# Nanobody variants against human dual specificity protein phosphatase 18

Human dual specificity protein phosphatase 18 belongs to a family of enzymes that remove phosphate from tyrosine and from serine or threonine. The site considered here combines its N-terminal segment with helices from the C-terminal part of the chain.

Target sequence: MTAPSCAFPVQFRQPSVSGLSQITKSLYISNGVAANNKLMLSSNQITMVINVSVEVVNTLYEDIQYMQVPVADSPNSRLCDFFDPIADHIHSVEMKQGRTLLHCAAGVSRSAALCLAYLMKYHAMSLLDAHTWTKSCRPIIRPNSGFWEQLIHYEFQLFGKNTVHMVSSPVGMIPDIYEKEVRLMIPL

Starting nanobody (VHH) sequence: EVQLVESGGGLVQPGGSLRLSCAASGFDFDEYVMSWVRQAPGKGLEWVATIASNGSLTDYVDSVKGRFTISRDNAKKSLYLQMNSLRAEDTAVYYCARLSYFPLEFGYRGQGTLVTVSS

All structures are computed rather than measured, and every statement about binding is a prediction drawn from scoring a modeled interface. Each variant is built on and compared with the reference, the best design up to that point. Residues are numbered sequentially along each chain, without an antibody numbering scheme, and all mutations are in the nanobody.

## Variant 1: p.Phe106Tyr

This mutation adds a hydroxyl to Phe106 of CDR3, which rests against target Phe8 and Pro9. The variant ranks slightly better and becomes the reference. Tyr106 lies against target Val10 instead, while the contact with target Tyr178 passes from nanobody Tyr101 to Phe102. The hydrophobic N-terminal strand appears to accept either ring, but the contacts do not clearly explain the small gain.

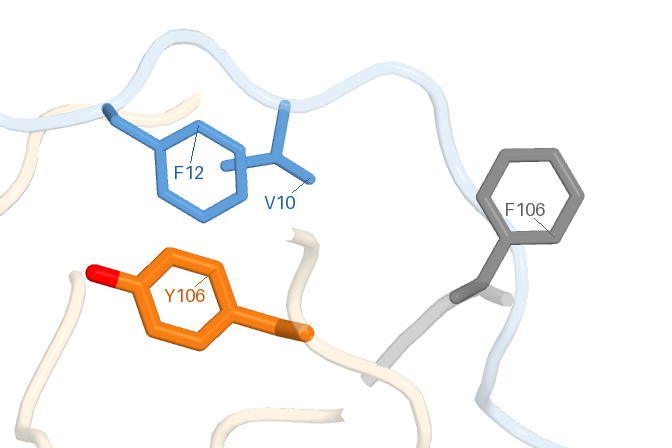
The p.Phe106Tyr site near target Val10 and Phe12, with the old binder overlaid on the new pose (old side chain gray, new orange, target residues blue). Each close-up shows one of several predicted models, with close polar atoms joined by dashes; the text goes by what most predictions agree on, which may be fewer bonds.

## Variant 2: p.Ala52Ser and p.Pro103Gly

Ala52 of CDR2 sits against target Trp133, whereas Pro103 of CDR3 has no consistent partner. Replacing both gives a design that scores below the reference and is set aside. Ser52 still meets target Trp133 and Gly103 grazes target Phe12, but the pose shifts and nanobody Val33 loses target Thr132. Either a hydroxyl in a nonpolar contact or a looser loop could be responsible.

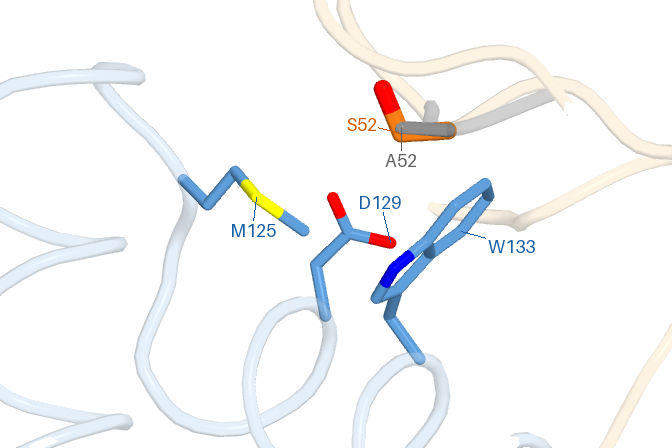
The p.Ala52Ser site with target Met125, Asp129 and Trp133.

## Variant 3: p.Tyr101His and p.Tyr106Phe

Two CDR3 tyrosines change: Tyr101, which touches target Ile177, and Tyr106, which touches target Val10. Predicted to bind better, this variant becomes the reference. His101 meets target Leu128, and Phe106 returns to target Phe8 and Pro9. Because position 106 has reverted, p.Tyr101His alone accounts for the advantage over the starting design. The smaller ring may fit more comfortably against this target helix.

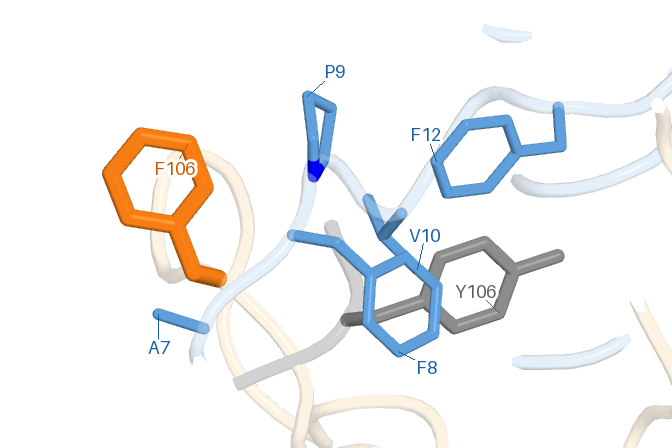
The p.Tyr106Phe site along target Ala7, Phe8, Pro9, Val10 and Phe12.

## Variant 4: p.Phe102Trp

Phe102 of CDR3, in contact with target Ile177, is exchanged for a larger aromatic residue. The ranking is about the same, so the reference stays. Trp102 keeps that partner, and nanobody Val33 gains target Trp133, but Phe106 loses target Phe8 and Pro9. The indole finds nothing new, and the changes elsewhere may cancel out.

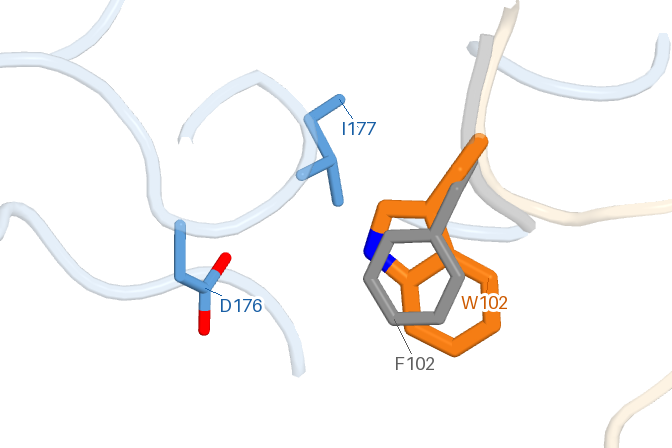
The p.Phe102Trp site beside target Asp176 and Ile177.

## Variant 5: p.Ile51Trp

Tryptophan replaces Ile51, a CDR2 residue in only marginal contact with target Trp133. The variant ranks far worse and is dropped. No reliable pose emerges, so new contacts cannot be assigned. This position usually faces the nanobody core, where a bulky indole could distort CDR2.

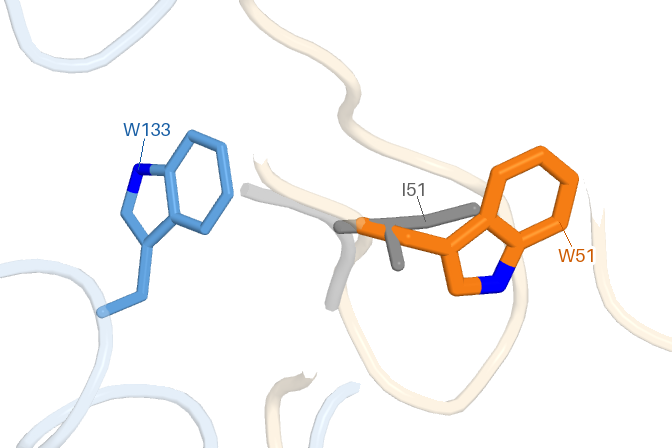
The p.Ile51Trp site with target Trp133.

## Variant 6: p.Ser53Ala and p.Pro103Gly

Ser53 of CDR2 hydrogen-bonds to target Asp129 through both backbone and side chain, and Pro103 now leans on target Lys135 and Tyr178. The double mutant scores about level with the reference, which is retained. In a shifted pose, Ala53 keeps the backbone bond and nestles against target Asp129, while Gly103 has no lasting contact. The serine hydroxyl seems dispensable, although the mutations could have opposing effects.

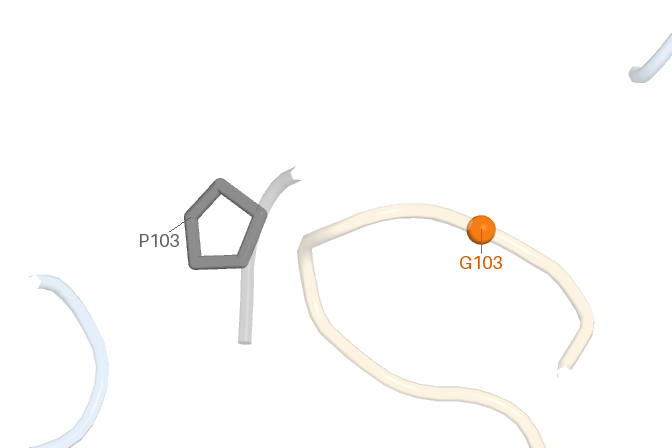
The p.Pro103Gly site, with the old binder overlaid on the new pose and no target residue near enough to draw.

## Variant 7: p.Ala52Ser and p.Ser100Asp

Ala52 adjoins target Trp133, and Ser100 of CDR3 just brushes target Thr132. With both mutated, the nanobody is predicted to bind far worse, and neither change is kept. Ser52 stays on target Trp133, but Asp100 finds no steady partner, the pose moves, and nanobody Thr50 loses that tryptophan. A second decline involving Ser52 suggests that polarity is unwelcome there, though neither variant isolates it.

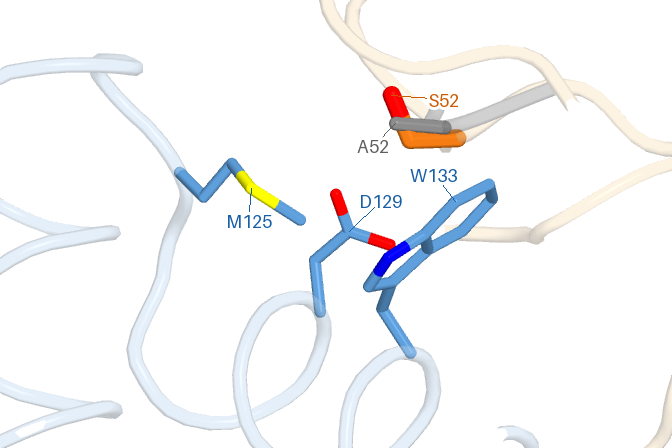
The p.Ala52Ser site in this variant, with target Met125, Asp129 and Trp133.

## Variant 8: p.His101Tyr and p.Leu104Asp

In CDR3, His101 contacts target Leu128 and Leu104 contacts target Glu181. Their joint replacement ranks worse, leaving the reference in place. The pose changes, with Tyr101 against target Thr132, Lys135 and Ser136, and Asp104 only skimming target Thr2 and Lys180. Nanobody Glu105 loses its salt bridge to target Lys180. A carboxylate near target Glu181 may be repelled, and restoring tyrosine may undo the earlier benefit of histidine.

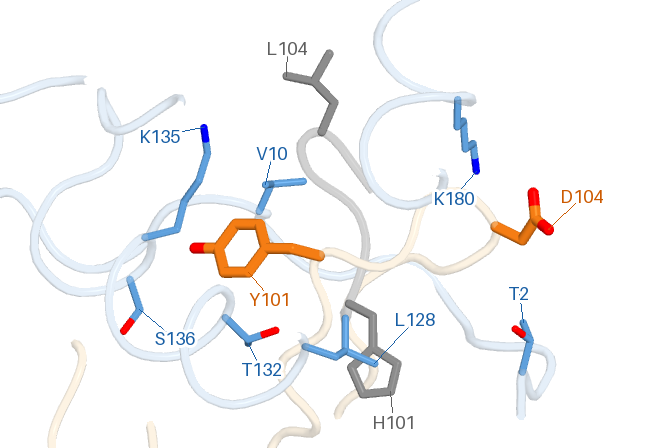
The p.His101Tyr and p.Leu104Asp sites, with target residues including Thr2, Leu128, Thr132, Lys135, Ser136 and Lys180.

## Variant 9: p.Gly107Ala

A methyl group is added to Gly107 of CDR3, whose backbone hydrogen-bonds to that of target Phe8. Predicted binding is essentially unchanged, and the reference keeps glycine. Ala107 preserves the bond and adds a nonpolar contact with the same phenylalanine, while nanobody Pro103 loses target Lys135 and Tyr178. A main-chain interaction plausibly works with either small residue.

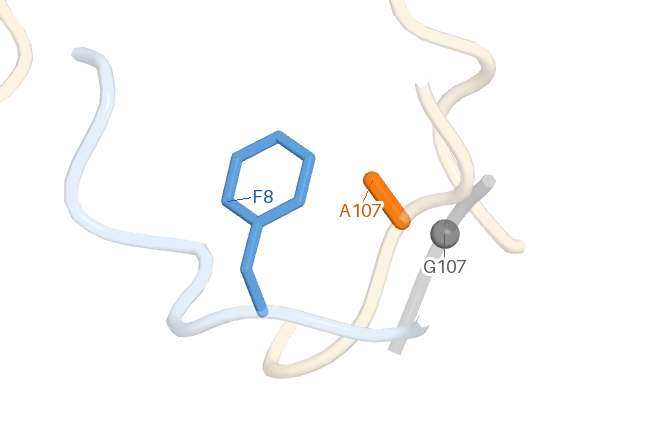
The p.Gly107Ala site next to target Phe8.

## Variant 10: p.Ser100Asp and p.Pro103Gly

These mutations replace Ser100, at the edge of target Thr132, and Pro103, which rests on target Lys135 and Tyr178. The pair scores above the reference and is carried forward. Both new residues touch the target only lightly. The pose shifts, however, so that the His101 backbone hydrogen-bonds to target Thr132 and Phe102 reaches target His131, while Ser53 loses its backbone bond to target Asp129. The benefit probably comes from a reshaped CDR3, and this comparison cannot divide it between the mutations.

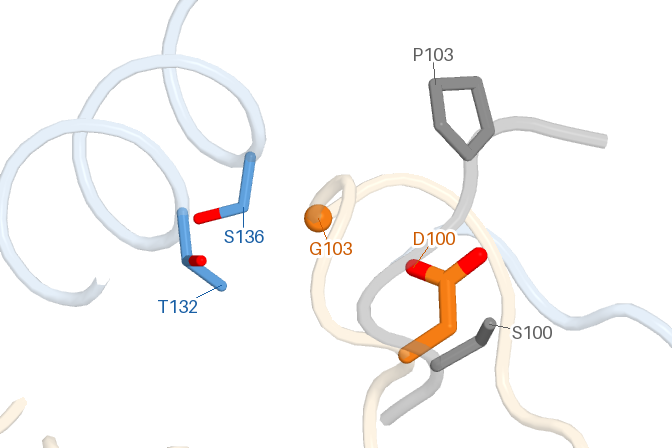
The p.Pro103Gly and p.Ser100Asp sites near target Thr132 and Ser136, with the old binder overlaid on the new pose.

## Variant 11: p.Ser53Ala

Ser53 now bonds to target Asp129 only through its hydroxyl, which this mutation removes. The resulting design ranks better and becomes the reference. Ala53 fits against target Asp129, and the backbones of both Ala53 and its neighbor Asn54 hydrogen-bond to that aspartate. Alanine may let CDR2 present its main chain more effectively to the carboxylate. This design differs from variant 6 only by p.Ser100Asp, which implies that Asp100 also helps in this background.

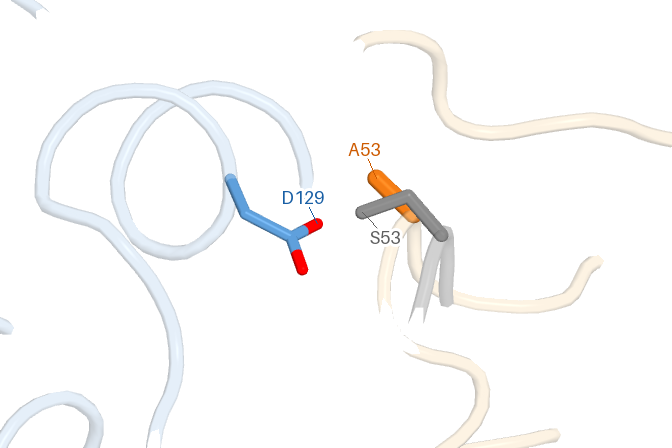
The p.Ser53Ala site with target Asp129.

## Variant 12: p.Leu57Met and p.Leu99Gln

Leu57 of CDR2 sits among target Thr24, His123, Met125 and Trp133, and Leu99 of CDR3 meets target Thr132. Mutating both puts the variant far below the reference, so the leucines stay. The new residues keep those partners, and Met57 adds target Leu119. Yet the pose shifts, His101 loses its bond to target Thr132, and Leu104 leaves target Lys135 and Pro139. Branched nonpolar side chains may position the loops better, although the two effects cannot be separated.

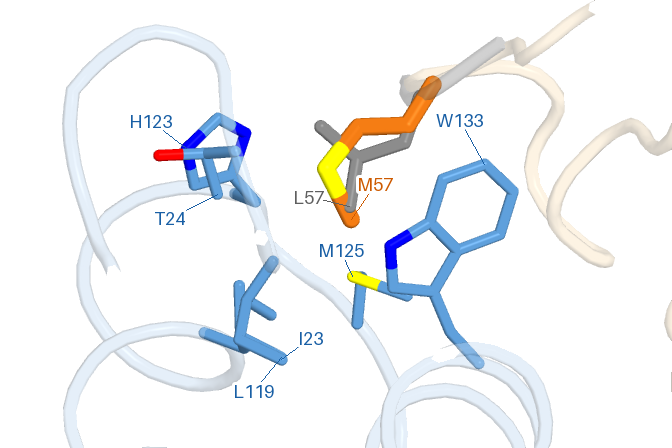
The p.Leu57Met site among target Ile23, Thr24, Leu119, His123, Met125 and Trp133.

## Variant 13: p.Phe106Val

Valine takes the place of Phe106, whose ring lies against target Phe8 and Val10. The variant is predicted to bind far worse and is not retained. Its placement on the target is too uncertain to describe contacts. A short, beta-branched side chain probably cannot cover the hydrophobic strand as phenylalanine or tyrosine does.

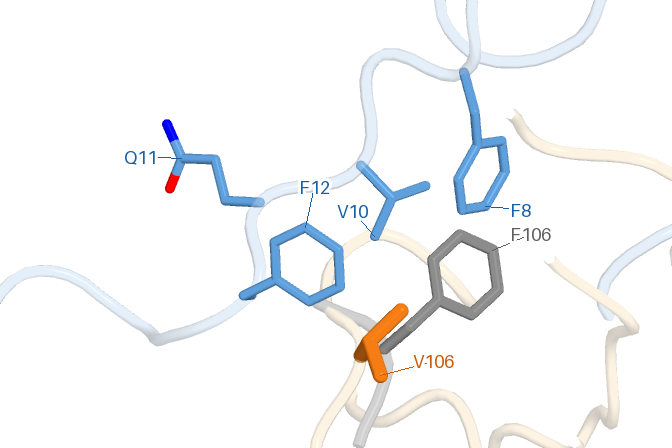
The p.Phe106Val site near target Phe8, Val10, Gln11 and Phe12, with the old binder overlaid on the new pose.

## Variant 14: p.His101Asp and p.Phe106Tyr

His101 touches target Leu128 and bonds through its backbone to target Thr132, while Phe106 covers target Phe8 and Val10. This combination ranks worse, and the reference stands. Both replacements preserve those contacts, and Tyr106 adds a main-chain bond with target Phe8, but framework Trp47 loses target Phe12. Since tyrosine is slightly favorable in variant 1, a charge beside target Leu128 is a plausible cause, though it is not tested alone.

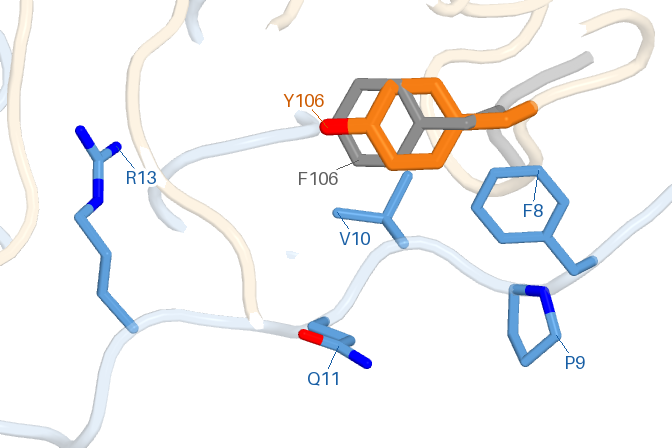
The p.Phe106Tyr site with target Phe8, Pro9, Val10, Gln11 and Arg13.

## The final design

Variant 11 is the best overall. It carries p.Ser53Ala, p.Ser100Asp, p.Tyr101His and p.Pro103Gly, ranks far better than the starting nanobody, and has a confidently predicted interface.

Final sequence: EVQLVESGGGLVQPGGSLRLSCAASGFDFDEYVMSWVRQAPGKGLEWVATIAANGSLTDYVDSVKGRFTISRDNAKKSLYLQMNSLRAEDTAVYYCARLDHFGLEFGYRGQGTLVTVSS

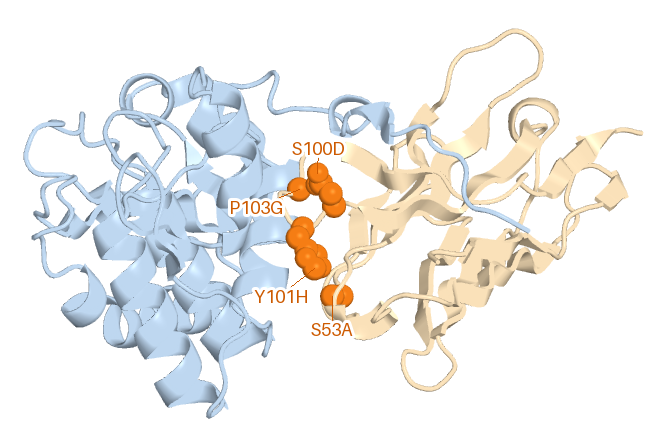
The final complex, with the target pale blue, the nanobody pale orange and side chains that differ from the start as orange spheres.

## What the predictions favor

Around target Trp133 and Asp129, the predictions favor a compact CDR2. Nanobody Thr50, Ala52, Leu57 and Asp59 surround the tryptophan, and Asp59 also forms a salt bridge with target Arg13. In the final background, alanine is preferred at position 53, where the backbone supplies the hydrogen bond.

On the target's N-terminal strand, they favor an aromatic residue at nanobody position 106, with framework Leu45 and Trp47 covering target Phe8 and Phe12. Along the helix bearing target Thr132, they favor His101 in a loop containing Asp100 and Gly103 together, with nonpolar contacts from Leu99, Phe102 and Leu104.

The clearest things to avoid in the nanobody are tryptophan at position 51 and loss of the ring at 106. Ser52, Met57, Gln99, Asp101 and Asp104 also warrant caution, although each appears only in double mutants. Extra bulk at 102 or 107 brings no predicted benefit.